Target, a beta-lactamase hydrolase-like protein phosphatase-like domain-containing protein from Nostocales: MHTIKKINNDLSICGQIDPEELKQLADEGYKSVLNLRSPDEQGFQDSEELDIQLLGLQYAHLPTKITEINPQIALQIFQKITELPKPTLIHCDSAVRAIAMVLMYIATKQGMCLEEAFKQAENLGLLENFVNVKS

Starting binder, an 86-residue minibinder: QTIQERLERRFARRLGRIFRKIRKKIKRGELSYEEKMKYIRKMFKALLEYLEKLFENEDEEEEFDIEEILEAVRFMLSFIFAIMAQ

Computed backbone of the complex, before any changes:
Amino acid sequence: MHTIKKINNDLSICGQIDPEELKQLADEGYKSVLNLRSPDEQGFQDSEELDIQLLGLQYAHLPTKITEINPQIALQIFQKITELPKPTLIHCDSAVRAIAMVLMYIATKQGMCLEEAFKQAENLGLLENFVNVKS
Amino acid sequence: QTIQERLERRFARRLGRIFRKIRKKIKRGELSYEEKMKYIRKMFKALLEYLEKLFENEDEEEEFDIEEILEAVRFMLSFIFAIMAQ
Repeated sequence: MHTIKKINNDLSICGQIDPEELKQLADEGYKSVLNLRSPDEQGFQDSEELDIQLLGLQYAHLPTKITEINPQIALQIFQKITELPKPTLIHCDSAVRAIAMVLMYIATKQGMCLEEAFKQAENLGLLENFVNVKS
Repeated sequence: QTIQERLERRFARRLGRIFRKIRKKIKRGELSYEEKMKYIRKMFKALLEYLEKLFENEDEEEEFDIEEILEAVRFMLSFIFAIMAQ
């Protein structure tokens, strides 16, 4: 069984899920799955969408290559995460893309505080101090 | 110091090197669209490598603090926001 990591009450991440383990997602109360793998990745599970839908879960597929990630793609992923019924499991091959997107999503939704902090950091030159040239 | 603290400092230094290369252009609004995407992708790559190393070391003697990881992500997003606001 691939390890599922719960990030908060709404969002979990993992790597590629074996087909025999998909049933456990329904048993654990997940309502949706977001798959970030491109179909040309080795080990992509062609039957995953149908299998998840047969379990009564909502499925979304946003193919994302690490080398092609940009803010527009990230915003599409964030919009999909917002839309999907919770709890949602986000997965890729090794979980690293999924973790990155979920953490950025969480930080972005808390962004009202980030905007104020960013303004203060810029006013005080803290962005330059984040660059640790002398340590 | 913890593994998490060491990996966080490495991530911060990579972000800092990227930002230092472009900070004058950010202030002047002189980044082209392609320069913006280039540097944002470098920051995403740095984030992915940081997270990969954290999770490779998750079961060692230290437990990782998710709030500290979120703070590091927020700092990266501050740089990305500055680039995108041009």

The site is a largely nonpolar surface formed by target I66 to P71 and the helix carrying V96, I99, A100, L103 and M104, with K5, Q110, L114 and the region around L127 nearby. The binder meets it mainly through its second and third helices. Every structure and binding effect here comes from computation, not measurement. Mutations are always in the binder, and each mutant is built on and compared with the running best, initially the starting binder.

## Mutant 1

If I introduce R74A/F79Q, does predicted binding go down? Yes, it drops.

In helix 3, R74 hydrogen-bonds to target Q110 and lies against L114, whereas alanine only grazes A107. F79 covers target L127 and F130, while the polar glutamine finds no lasting partner. Either loss could contribute.

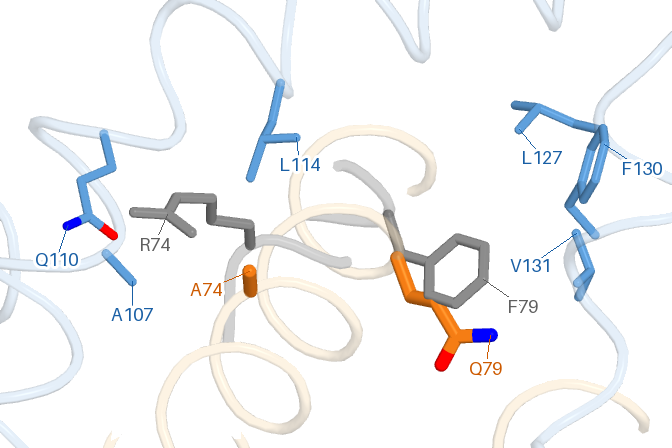
R74A/F79Q near target Q110, L114, L127 and F130, with old side chains gray, new ones orange and target residues blue. Throughout, dashed lines are the polar contacts of just the one model drawn; a bond that most other predictions lack is treated as absent in the text.

## Mutant 2

Might F44P/E58Q be expected to bind more poorly? Yes, much poorer binding is expected.

F44 in helix 2 rests on target I69, N70 and M104, and E58, in a loop, forms a salt bridge with target K5. The mutant cannot be placed on the target with confidence. Proline removes the ring and probably distorts the helix, while glutamine removes the charge.

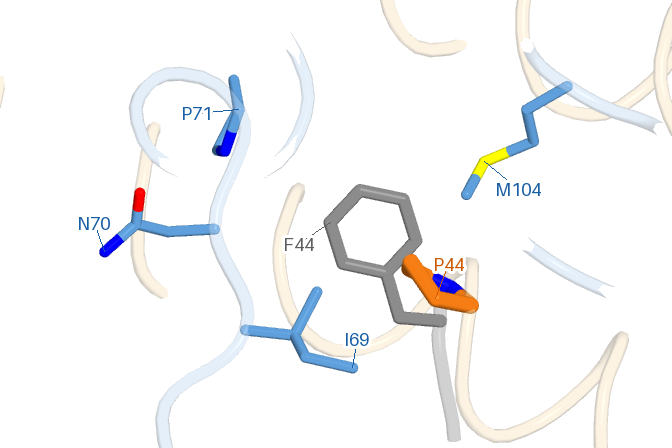
F44P, laid onto the earlier design's pose, beside target I69, N70, P71 and M104.

## Mutant 3

Could you tell me whether L51F/L77E loses or gains predicted affinity? It loses a great deal.

L51 in helix 2 contacts target I99 and A100, and L77 in helix 3 contacts target M104. No reliable binding arrangement emerges. Burying glutamate beside methionine is likely costly, and the ring at 51 may be too bulky.

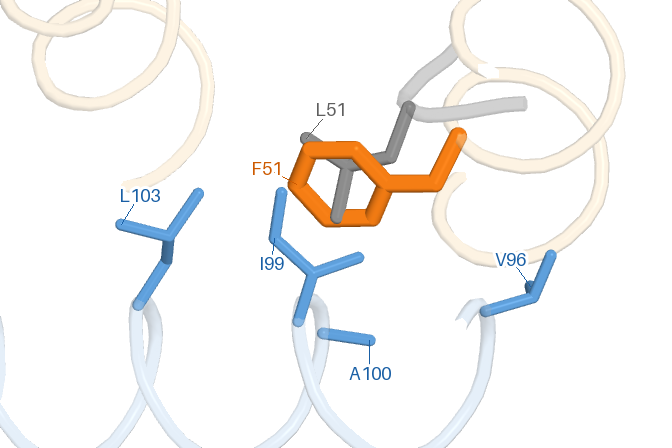
L51F beside target V96, I99, A100 and L103.

## Mutant 4

With R20V/L70F/F75L/F81M, does modelled binding fall? Yes, sharply.

R20 in helix 1 only brushes target V131. In helix 3, L70 meets target L103 and I106, F75 meets F130, and F81 meets F118. The mutant's position is uncertain. The helix 3 substitutions stay nonpolar, so altered shape may matter, but no single culprit can be named.

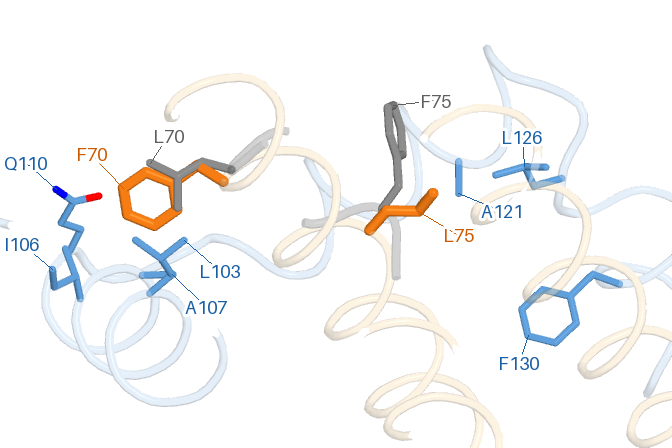
L70F/F75L near target L103, I106, A107 and F130.

## Mutant 5

Should M37E be expected to bind less well? No; binding should be similar.

M37 in helix 2 touches target P71, and glutamate gives up that contact. Binder F44 now reaches P71, perhaps compensating. The salt bridge from binder R23 to target E128 also disappears at no evident cost. The running best is unchanged.

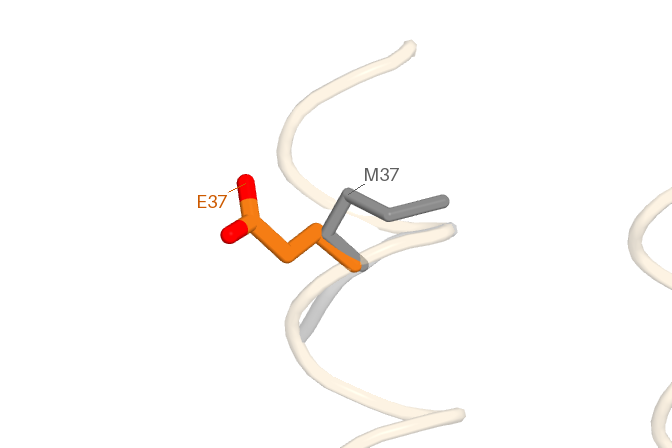
M37E, with the old binder laid onto the new pose and no target residue close enough to draw.

## Mutant 6

Does L47F lose or gain predicted affinity relative to the running best? It gains affinity.

L47 in helix 2 touches only target M104, while phenylalanine spans A100 and M104, plausibly covering this nonpolar patch more fully. The binder shifts, and its R41 gains hydrogen bonds to the backbone of target T67 and I69, although R23 loses its bridge to target E128. L47F becomes the running best.

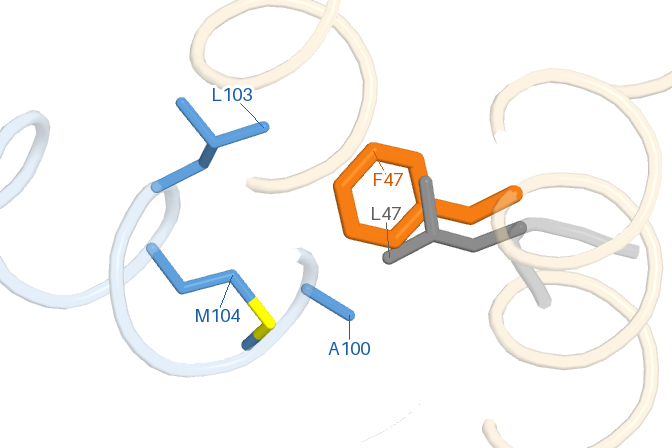
L47F beside target A100, L103 and M104.

## Mutant 7

If I introduce F19I/V73M, does computed binding weaken? Yes, greatly.

F19 in helix 1 lies on target F130, and V73 in helix 3 nestles against target L103, M104 and A107. The mutant has no trustworthy placement. Methionine may be too long for that close approach, though losing the ring at 19 could also matter.

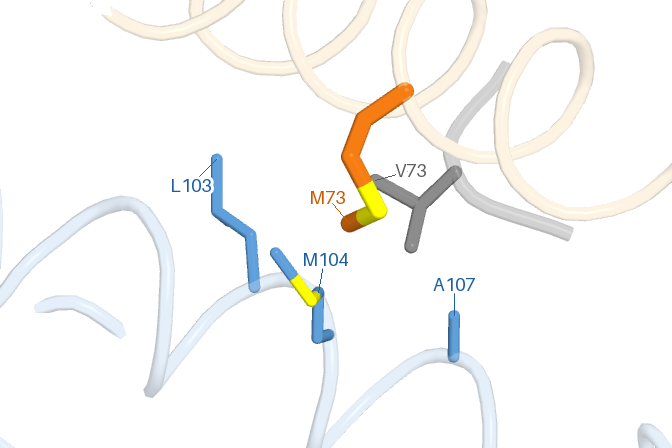
V73M beside target L103, M104 and A107.

## Mutant 8

Might R23L/R41L be expected to bind more poorly? Yes, far more poorly.

R23 in helix 1 now leans on target F130. R41 in helix 2 touches target E68 and hydrogen-bonds to the backbone of T67 and I69, which a leucine side chain cannot do. No convincing complex is predicted, perhaps because those polar contacts are gone.

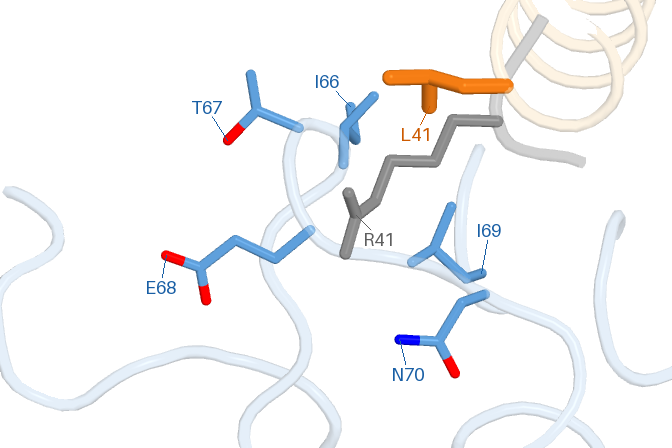
R41L beside the target stretch from I66 to N70.

## Mutant 9

Is M37E/L48F predicted to lose or gain affinity? It gains substantially.

In helix 2, L48 contacts target I66 and V96, whereas phenylalanine reaches I66, I69, A100 and M101. Position 37 lets go of target N70 and P71, and binder F44 picks up both as the binder shifts. M37E alone was neutral on an earlier background, which suggests that the gain comes from the ring filling a nonpolar hollow. Both mutations carry forward.

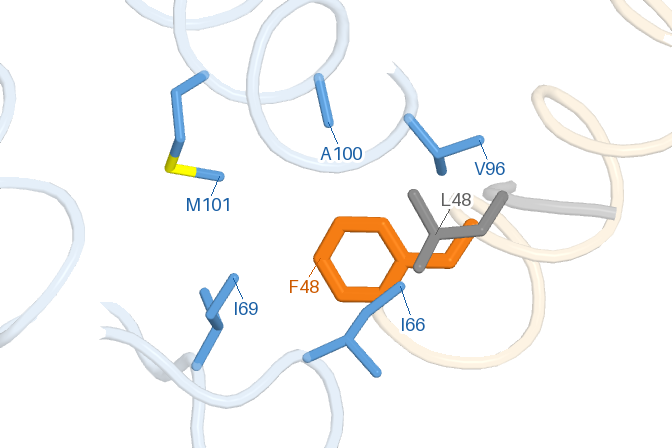
L48F among target I66, I69, V96, A100 and M101.

## Mutant 10

With R17I/F48V, does predicted binding go down? Yes, steeply.

Position 17 in helix 1 has no stable target contact either way. Of F48's partners, valine keeps only target I66, and the shifted binder also loses the contacts of F44 with target P71 and F55 with target A95. Valine probably leaves the hollow underfilled.

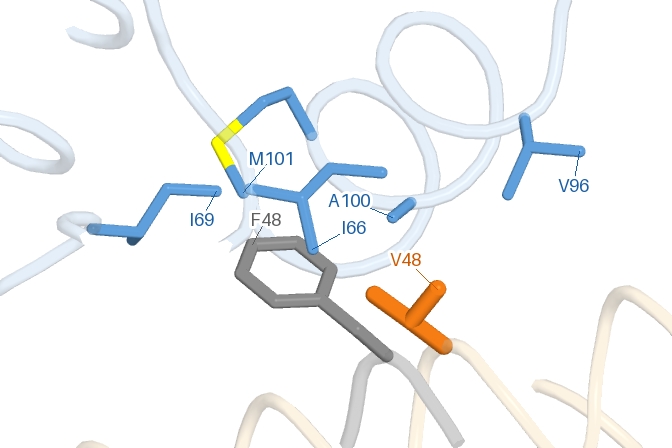
F48V among target I66, I69, V96, A100 and M101.

## Mutant 11

Would R74D/F81I be expected to bind more weakly? Yes, much weaker binding is expected.

In helix 3, R74 hydrogen-bonds to target Q110, but aspartate merely skims A107 and M112, and the binder moves. Isoleucine at 81 keeps the contact with target L114. A short acid beside nonpolar residues is the likelier problem, though it is not tested alone.

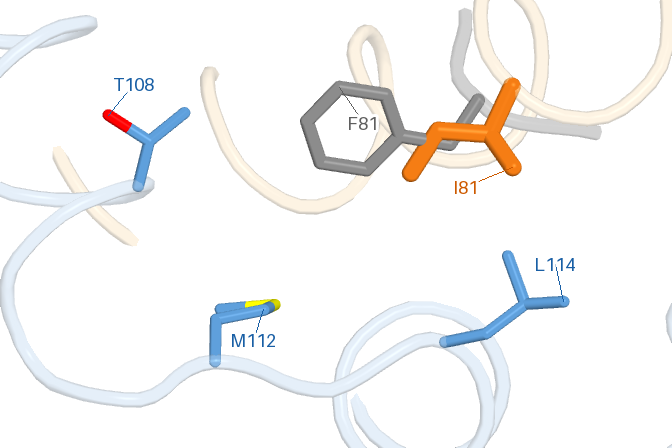
F81I near target T108, M112 and L114.

## Mutant 12

Can you tell me whether K21P/Y33E loses or gains modelled affinity? It gains affinity.

Neither position, in helices 1 and 2 respectively, contacts the target consistently before or after. The binder shifts, F48 loses target M101, and R74 loses its hydrogen bond to target Q110. The contacts do not explain the gain. Both mutations join the running best.

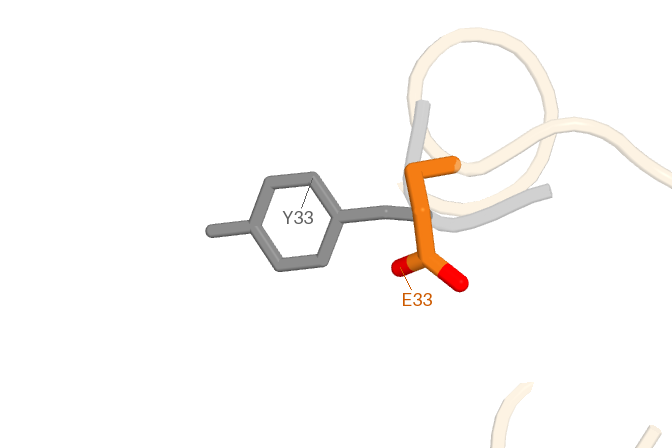
Y33E, with no target residue near enough to draw.

## Mutant 13

If I introduce R23Q/L70K, does predicted binding decline? Yes, it drops a long way.

R23 has no regular partner by now, and glutamine just grazes target N129. L70 covers target L103, I106 and A107, while lysine keeps only L103. A charge probably suits this greasy patch badly, and the contacts gained elsewhere as the binder shifts do not make up for the change.

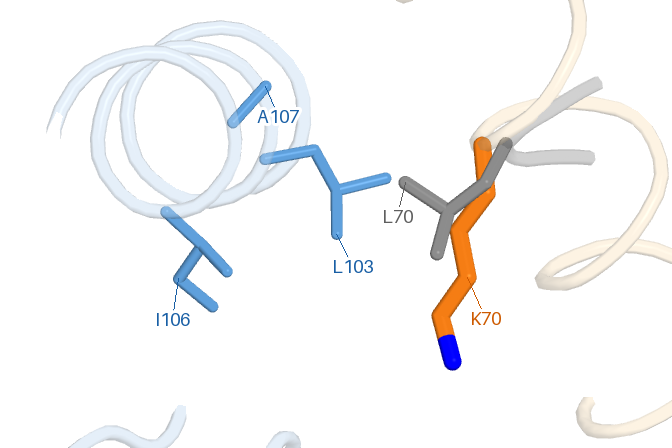
L70K beside target L103, I106 and A107.

## Mutant 14

Might E68L/I69A/V73A/R74K be expected to bind more poorly? No; it should bind better.

All four sit in helix 3. Binder position 68 stays clear of the target, and binder A69 keeps the contact with target L103. A73 also keeps L103 but gives up M104 and A107. Where R74 only brushed target A107, lysine rests on it and hydrogen-bonds to Q110.

As the binder shifts, F47 gains target L103, F48 regains M101 and L51 gains I99. Smaller side chains may let the helices settle more snugly, but no mutation can be credited alone. All four carry forward.

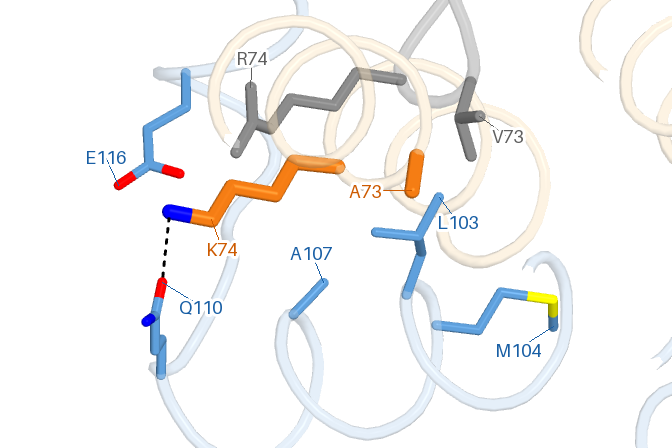
V73A/R74K near target L103, M104, A107 and Q110.

## Mutant 15

Does R13W/K27S/F44R/F55D lose or gain computed affinity? It loses heavily.

R13 and K27 in helix 1 have no persistent target contacts. In helix 2, F44 covers target I69, N70, P71 and M104, and F55 covers K5, A95, V96 and I99. The mutant's location cannot be predicted reliably. Replacing two well-packed rings with charges is the likely cause.

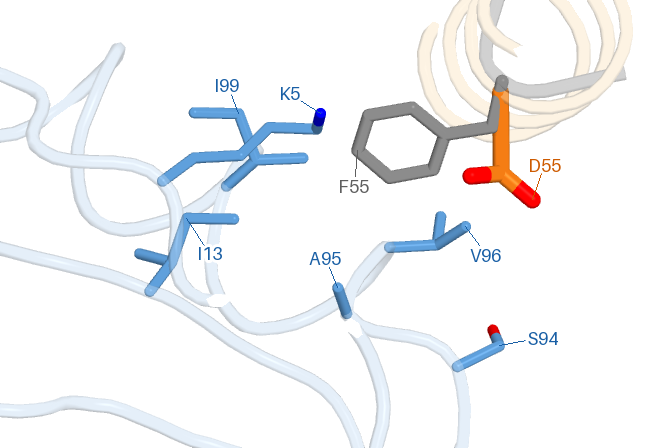
F55D, laid onto the earlier design's pose, near target K5, A95, V96 and I99.

## Mutant 16

With E8F/F64I/F81G/A82V, does predicted binding go down? No, it holds steady.

Position 8 in helix 1 stays off the target, and loop position 64 trades target I99 for K5. In helix 3, glycine abandons F81's contacts with target M112 and L114, but V82 brushes L114 and K74 picks up M112. This edge seems tolerant, and the running best is unchanged.

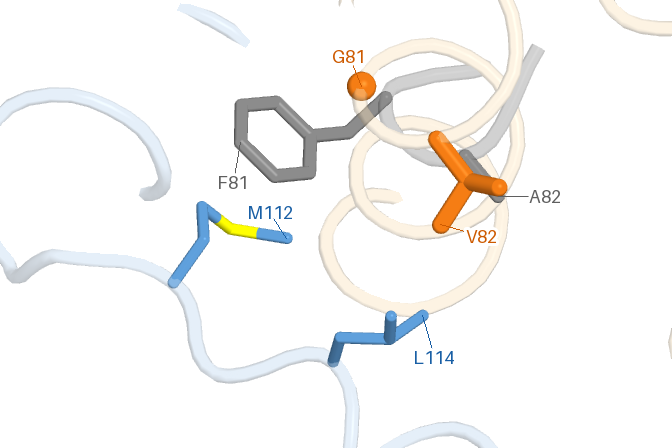
F81G/A82V near target M112 and L114.

## What the target wants

The best design overall is mutant 14, which carries K21P/Y33E/M37E/L47F/L48F/E68L/I69A/V73A/R74K. It is predicted to bind far better than the starting binder, with a confidently modelled interface.

Final binder: QTIQERLERRFARRLGRIFRPIRKKIKRGELSEEEKEKYIRKMFKAFFEYLEKLFENEDEEEEFDIELALEAAKFMLSFIFAIMAQ

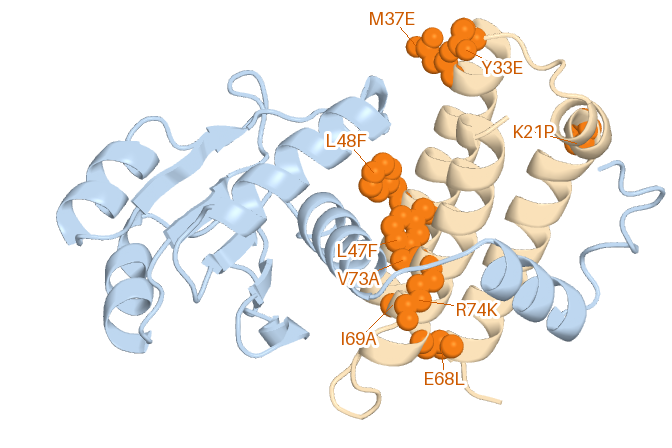
The final complex, with the target pale blue, the binder pale orange and side chains that differ from the start shown as orange spheres.

The predictions favor an aromatic face on binder helix 2. F47 covers target A100, L103 and M104, and F48 fills the hollow lined by target I66, I69, V96, A100 and M101. F44 and F55 flank them, reaching target P71 and A95 respectively, while position 51 keeps its leucine.

On helix 3, they favor leucines at 70 and 77 against target L103 to A107, small residues at 69 and 73, and a long, basic side chain at 74, although its hydrogen bond to target Q110 appears dispensable. The best design also retains binder R41 and the salt bridge from E58 to target K5. Positions 37 and 81 seem more forgiving.

The changes to avoid, inferred from mutants with several mutations each, are charges at 44, 55, 70 or 77, an acid at 74, proline at 44, a small side chain at 48, and extra bulk at 51, 70 or 73.